An aspartate on a helix of the target, a tyrosine-type recombinase/integrase from Pseudomonas, offers its carboxylate to a nanobody's CDR2 loop, while CDR1 and CDR3 reach toward loops on either side. All structures and binding outcomes here are computer predictions, not measurements.

Target, possibly a single domain of the protein: MPERDVLLLWLTHTTGLRVTELAQLEISNVLHPSGSVRSEVHLSSAITKGARARNVYLTHARCIDALKRWLDVRLQRGWGGGWI

Starting nanobody: QVQLQESGGGLVQAGGSLRLSCAASGHTSYIYVTGWFRQAPGKEREFVGAITKFYGSTSYADSVKDRFTISRDNAKNTVYLEMNNLKPEDTAVYYCAAVGLGYYGYRSPEAYNYWGQGTQVTVSS

The two are predicted to dock like this:
């Protein structure tokens, strides 16, 4: 899906997320239920596959826009489990 | 929480048009999908259409596709159902419904957490 591909590109480019971390990322990690994108995202050791927990920052406007576009596609499709 | 109120129902002749409104109040930023459902006497509540939070993507039941349009006015926290070329089989109580983050299966009434009281639409032949 092109919206997902754009989001993955922006996430890897702007935050340094590893591919394996992206595979574990859930909506609640990046989005408050009110619709506010979390500017600081905590990656637990579960997400880092046993490496150190760390924070990444979702602050680039185009990354935030790509996230919202992908979320809208998921909402329209009737969410599956997980993220990405 | 979220409160929803429908308005705009009434009696209309076949081929006519109506616009329903769904006004939301309370924690409206928590709404991720707003759906329209309808229920005719003796029938189960059926999906009509829905609109999404971020860019307003829409989906429709096949029976109303090309005749009904969902839109919104975010400044008024209001979602609209514009119904054109109405038919007697469109006669029903129309409900708006809303659901937040963690939503699955937006076409089922069970997916929605908040419901309006309904507004009657009657299409005469």
């Amino acid at each position: 899906m092109p919206e997902r591909d754009v989001l993955l590109l922006w996430l890897t480019h702007t935050t340094g997320l590893r591919v394996t971390e992206l595979a574990q990322l859930e909506i609640s990690n990046v989005l408050h239920p009110s619709g506010s994108v979390r500017s600081e995202v905590h990656l637990s050791s579960a997400i880092t596959k046993g490496a150190r927990a760390r924070n990444v920052y979702l602050t680039h406007a185009r990354c935030i826009d790509a996230l919202k576009r992908w979320l809208d596609v998921r909402l329209q499709r009737g969410w599956g489990g997980g993220w990405i | 929480q979220v409160q929803l109120q429908e308005s705009g129902g009434g009696l209309v002749q076949a081929g006519g048009s109506l616009r329903l409104s769904c006004a939301a109040s309370g924690h409206t930023s928590y709404i991720y999908v707003t759906g329209w459902f309808r229920q005719a006497p003796g029938k189960e509540r059926e999906f009509v259409g829905a609109i999404t939070k971020f860019y307003g993507s829409t989906s429709y039941a096949d029976s109303v596709k090309d005749r009904f349009t969902i839109s919104r006015d975010n400044a008024k926290n209001t979602v609209y159902l514009e119904m054109n070329n109405l038919k007697p089989e469109d006669t029903a109580v129309y409900y708006c419904a809303a659901v937040g983050l963690g939503y699955y299966g937006y076409r089922s009434p069970e997916a929605y957490n908040y419901w309006g009281q309904g507004t009657q639409v009657t299409v005469s032949s």

Numbering runs sequentially along each chain, not by an antibody scheme. The aspartate is target D72. Mutations are always in the binder, and each mutant is made from the running best, initially the starting nanobody.

The first mutant combines V33->Y and Y104->E. V33 rests against target L75, while Y104 only grazes target W79, G80 and G81. Set against the running best, this variant is predicted to bind far more weakly. It finds no reliable pose. Tyrosine may be too large for valine's place, though the new charge could also be responsible.

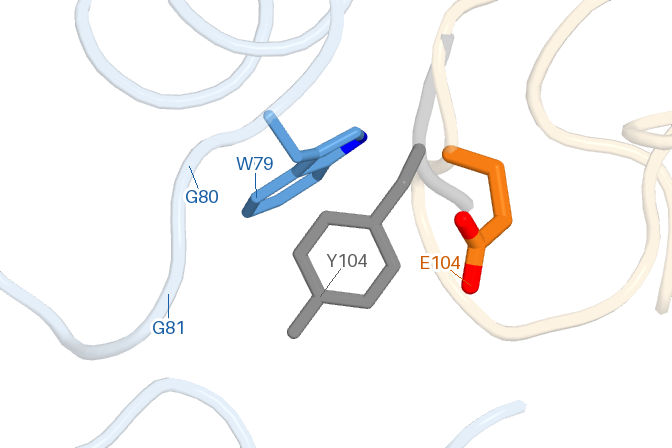
Y104->E overlaid on the earlier design's pose near target W79, G80 and G81, with the old side chain gray, the new one orange and target residues blue. In every panel, a dashed line is a polar contact in that particular model; the discussion ignores those that don't recur across predictions.

Next come T52->S and G56->D. T52 hydrogen-bonds to target D72 and leans on L75 and Q76, while G56 just brushes D72. With these in place, the binder is predicted to fall far short of the running best. Its placement becomes uncertain. Serine gives up a methyl group, and the new aspartate may repel D72; either could matter.

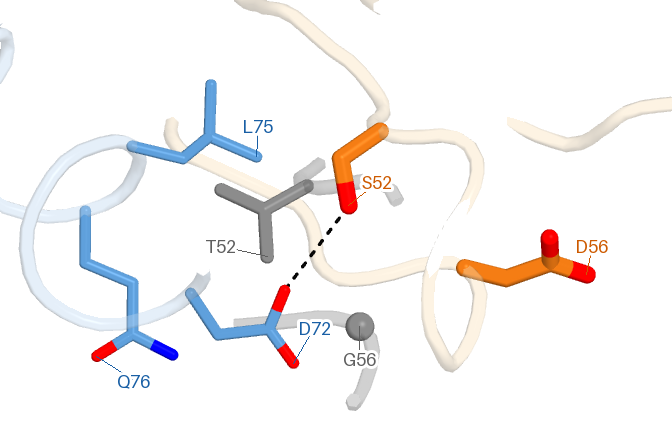
T52->S and G56->D beside target D72, L75 and Q76.

Y106->R replaces a CDR3 tyrosine that lies along target Q76, R77 and G78 and hydrogen-bonds to the Q76 backbone. Were the binder to take it on, the predicted result would be improved binding, so R106 is carried forward. The arginine makes no lasting target contact in this model, so the contacts do not explain the gain.

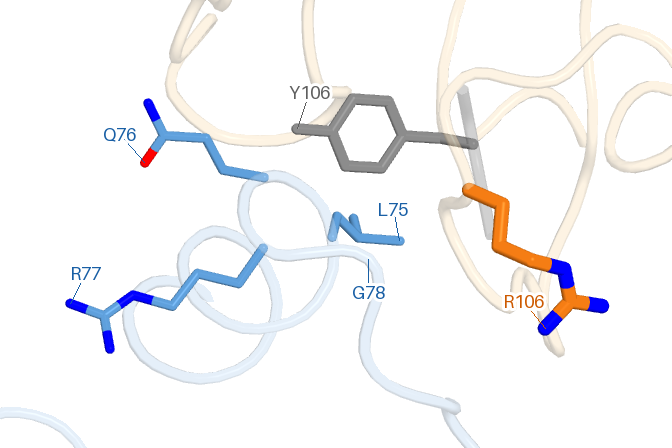
Y106->R beside target L75, Q76, R77 and G78.

K53->N and Y103->M change a lysine that skims target S34, G35 and D72 and a tyrosine that rests on L75 and G78. Compared with the running best, the variant is expected to bind much more weakly. No dependable pose emerges, and the loss of a positive charge near D72 cannot be separated from the loss of the ring.

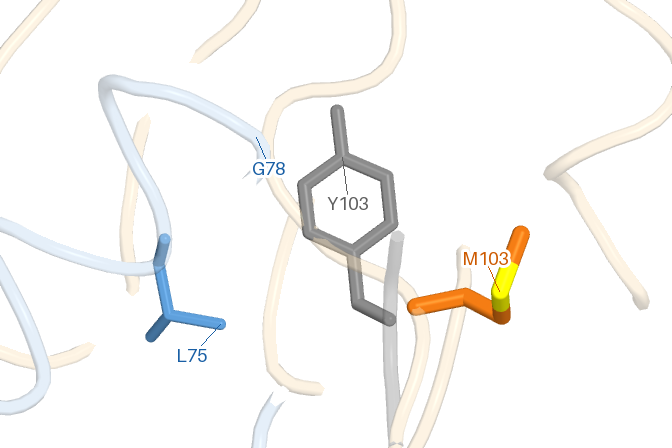
Y103->M overlaid on the earlier design's pose near target L75 and G78.

S29->D accompanies R106->Y. S29 sits against target S34, and R106 has no stable partner. With both mutations, the binder is predicted to underperform the running best. D29 only grazes target P33 and S34, Y106 returns to Q76, R77 and G78, and binder Y103 gains a backbone hydrogen bond with G80. Undoing the arginine's benefit probably outweighs these contacts, though D29 may contribute.

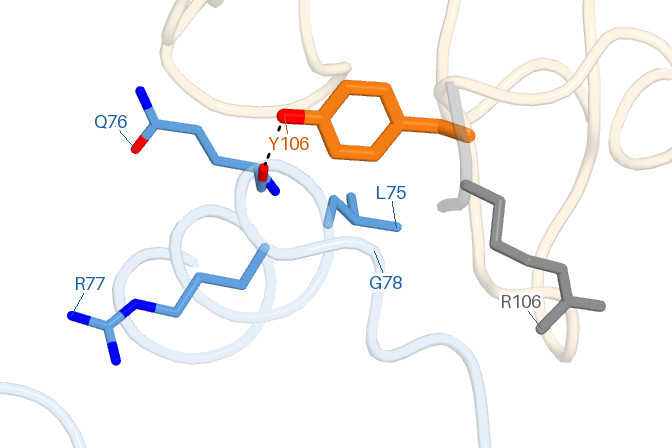
R106->Y beside target L75, Q76, R77 and G78.

Now take Y55->H and Y104->G. Y55 hydrogen-bonds to target D65, lies against K68, R69 and D72, and bonds to D72 through its backbone; Y104 now touches G80. Adopting the pair would improve predicted binding, and both join the running best. H55 keeps the hydrogen bonds and the contact with K68 and R69, while G104 merely brushes G78. Nearby, a backbone bond to target Q76 passes from binder T58 to S57. Glycine may let CDR3 settle more comfortably, but neither mutation is tested alone here.

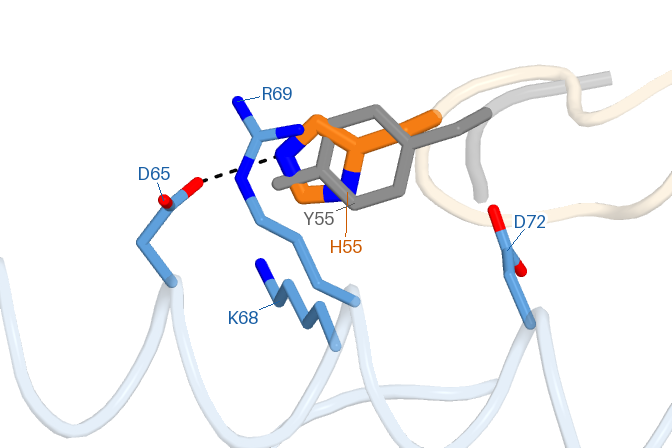
Y55->H beside target D65, K68, R69 and D72.

The next mutant carries S29->E and Y103->N. S29 touches target S34, while Y103 now only skims G78 and W79. The variant and the running best are predicted to bind about equally, so neither mutation is kept. E29 still meets S34, N103 hydrogen-bonds to the G80 backbone, and binder K53 and R106 reach target G35 and G78, respectively. These additions may be minor, or the mutations may offset each other.

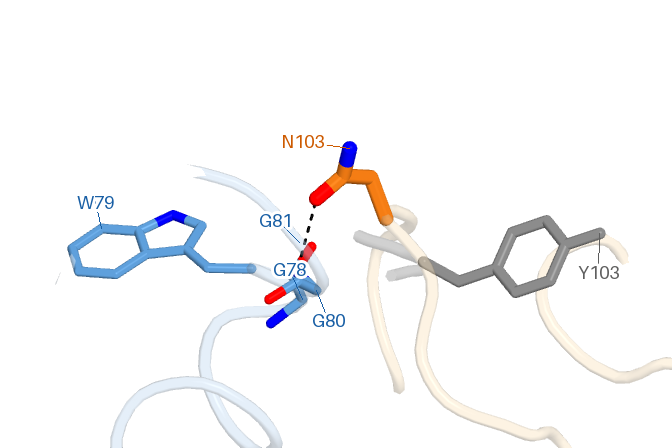
Y103->N beside target G78, W79, G80 and G81.

K53->S is paired with H55->Y. K53 here hydrogen-bonds to the backbone of target S34, and H55 holds D65, K68, R69 and D72. With this pair, the binder is predicted to trail the running best by a wide margin. It has no well-defined pose. Since tyrosine has occupied position 55 before, suspicion falls on serine, which lacks lysine's reach and charge.

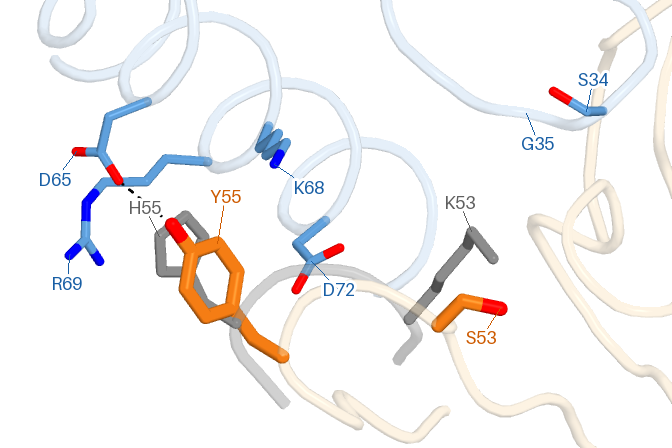
H55->Y and K53->S beside target S34, G35, D65, K68, R69 and D72.

G102->T and Y103->N alter neighbors in CDR3. G102 has no consistent target contact, and Y103 lightly touches target G78 and W79. Were the binder to take on both, predicted binding would improve, and they enter the running best. T102 forms a backbone-to-backbone hydrogen bond with target G80, and N103 also bonds to the G80 backbone. Binder S57 adds a bond to target Q76, and R106 meets G78. Glycine offers no side chain to grip, so backbone pairing suits this loop. N103 brought no net gain alongside E29, which hints that T102 matters, perhaps by stiffening CDR3.

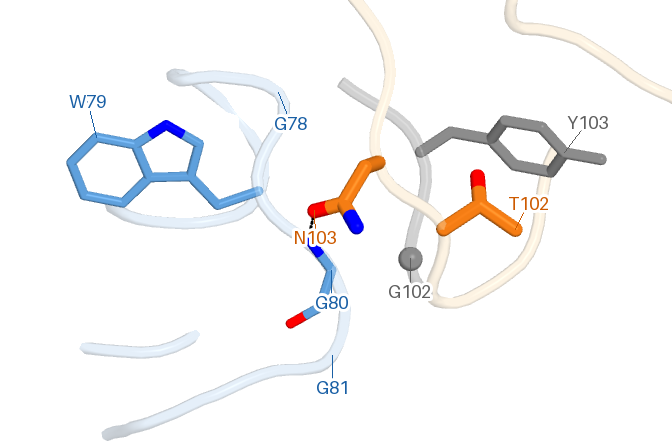
G102->T and Y103->N beside target G78, W79, G80 and G81.

Consider L101->I with R106->K. L101 lies against target G80, and R106 now hydrogen-bonds to the L75 backbone and rests on Q76 and G78. Relative to the running best, the variant's predicted binding is far weaker. The model cannot place it with confidence. Both swaps look conservative, but isoleucine branches closer to the backbone and lysine lacks arginine's flat guanidinium group, so either may disturb the fit.

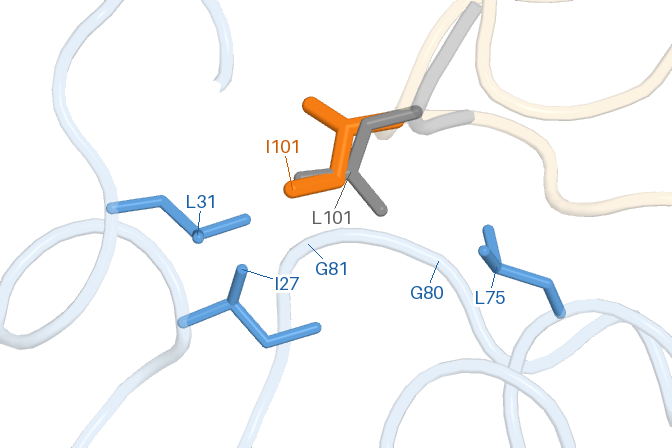
L101->I near target I27, L31, L75, G80 and G81.

Y30->L replaces a CDR1 ring that covers target P33 and S34. With leucine there, the binder is expected to underperform the running best. L30 makes no lasting contact, and binder Y32 loses touch with P33. Further away, S57 gains contact with target D72 but loses a bond to Q76, and the T102 bond to G80 disappears. Aromatic rings stack well on proline, so the tyrosine probably steadies this edge of the interface.

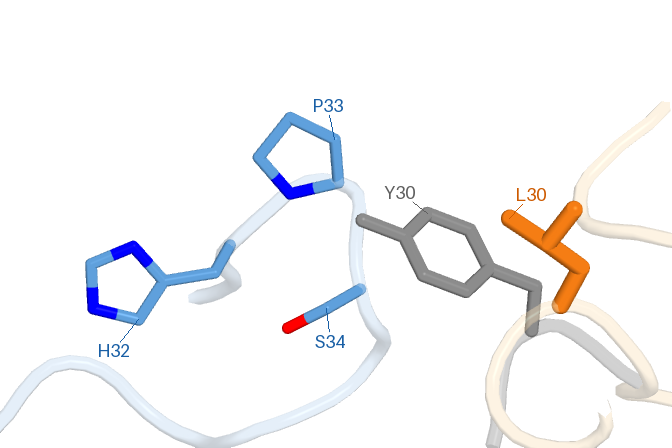
Y30->L beside target H32, P33 and S34.

T52->N and S57->N change two hydroxyl-bearing residues. T52 bonds to target D72 and nestles against L75 and Q76; S57 bonds to Q76 through both backbone and side chain. Taking on the asparagines would cause a large predicted loss of binding. No trustworthy pose remains. Amides can hydrogen-bond too, but their extra length may not fit so near the helix.

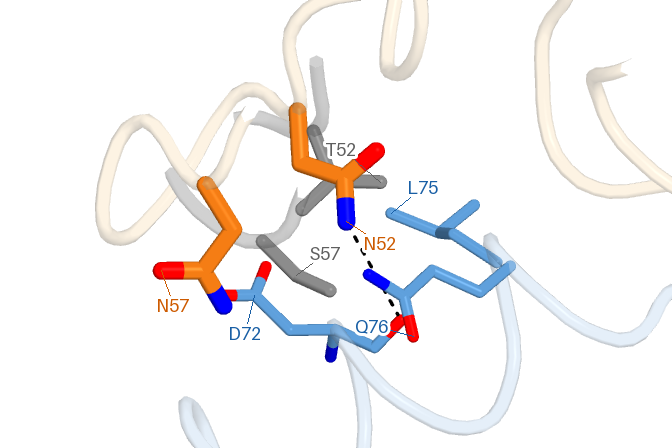
T52->N and S57->N beside target D72, L75 and Q76.

H55->Y, on its own, replaces the histidine that bonds to target D65 and D72 and leans on K68 and R69. Between this variant and the running best, predicted binding is about the same, and histidine stays. Y55 preserves those interactions and also presses against D65, so either polar ring seems to serve. In hindsight, this points to Y104->G for the earlier gain with Y55->H, and to K53->S for the earlier loss with H55->Y, although CDR3 has since changed.

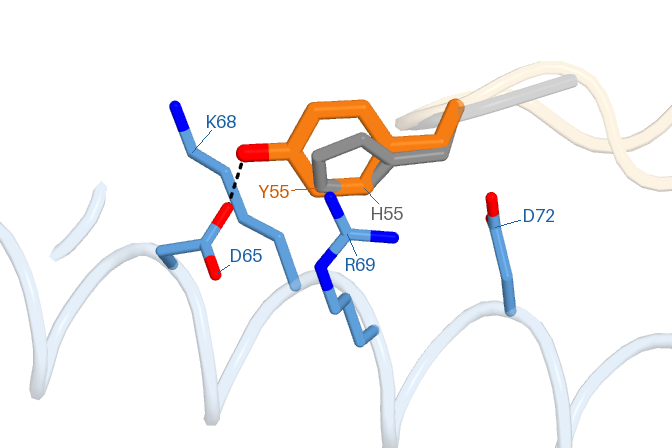
H55->Y beside target D65, K68, R69 and D72.

L101->N and T102->K both face target G80, which L101 touches and T102 binds backbone to backbone. So mutated, the binder is predicted to perform far below the running best. Its position on the target is unresolved. Asparagine removes a hydrophobic surface and lysine adds length and charge; either might unseat CDR3.

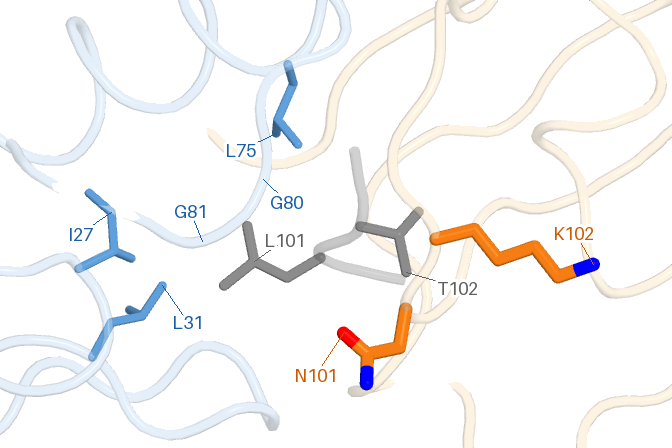
L101->N and T102->K overlaid on the earlier design's pose near target I27, L31, L75, G80 and G81.

Y30->F and F54->Y remove one hydroxyl and add another. Y30 covers target P33 and S34, while F54 sits among G35, K68, L71 and D72, its backbone bonded to D72. Accepting both would weaken predicted binding. F30 keeps its contacts, and Y54 adds contact with target L75 and a bond to the G35 backbone. However, binder Y32 loses contact with target L31 and its bonds to the H32 and P33 backbones. The added hydroxyl may displace Y32, though F30 could share responsibility.

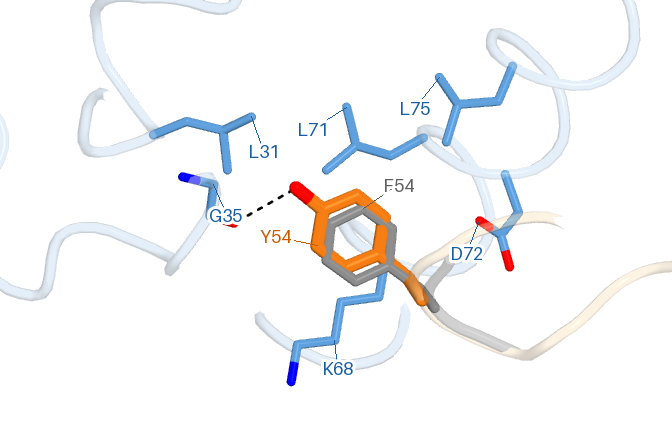
F54->Y beside target L31, G35, K68, L71, D72 and L75.

K53->M comes with G56->A. K53 now skims target S34, G35, D72 and L75, and the G56 backbone hydrogen-bonds to D72. Against the running best, the variant is predicted to bind much more weakly. It settles into no convincing pose. Methionine drops the charge and alanine may strain or crowd the turn, but the two effects cannot be separated.

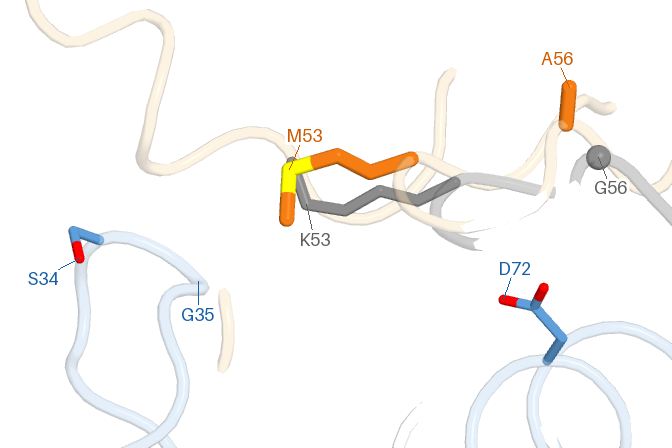
K53->M and G56->A beside target S34, G35 and D72.

The best design overall carries Y55->H, G102->T, Y103->N, Y104->G and Y106->R. Its interface is modelled with confidence, and it is predicted to bind far better than the starting nanobody.

Final nanobody: QVQLQESGGGLVQAGGSLRLSCAASGHTSYIYVTGWFRQAPGKEREFVGAITKFHGSTSYADSVKDRFTISRDNAKNTVYLEMNNLKPEDTAVYYCAAVGLTNGGRRSPEAYNYWGQGTQVTVSS

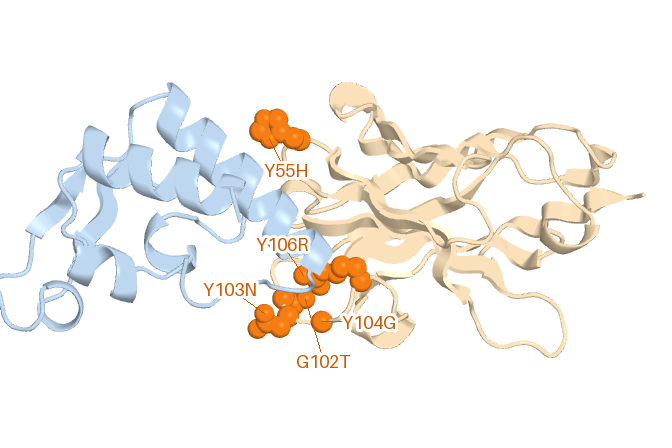
The whole final complex, with the target pale blue, the binder pale orange and side chains that differ from the start as orange spheres.

On this target, the predictions favor a closely fitted CDR2 around D72 and Q76: small hydroxyl side chains at binder 52, 57 and 59, phenylalanine at 54, glycine at 56, and histidine or tyrosine at 55 to reach target D65. In CDR1, they favor tyrosines at 30 and 32 against the target's P33 loop, and compact V33 against target L75. Along target G78 to G80, they favor backbone hydrogen bonds from binder T102, N103 and G104, flanked by L101 and R106.

The predictions argue against leucine at binder 30, tyrosine at 106, and extra bulk or negative charge near target D72. Every mutant that changes binder V33, T52, K53, G56, S57 or L101 fares far worse, though always with a second mutation, so these residues are best kept even if their individual importance is uncertain.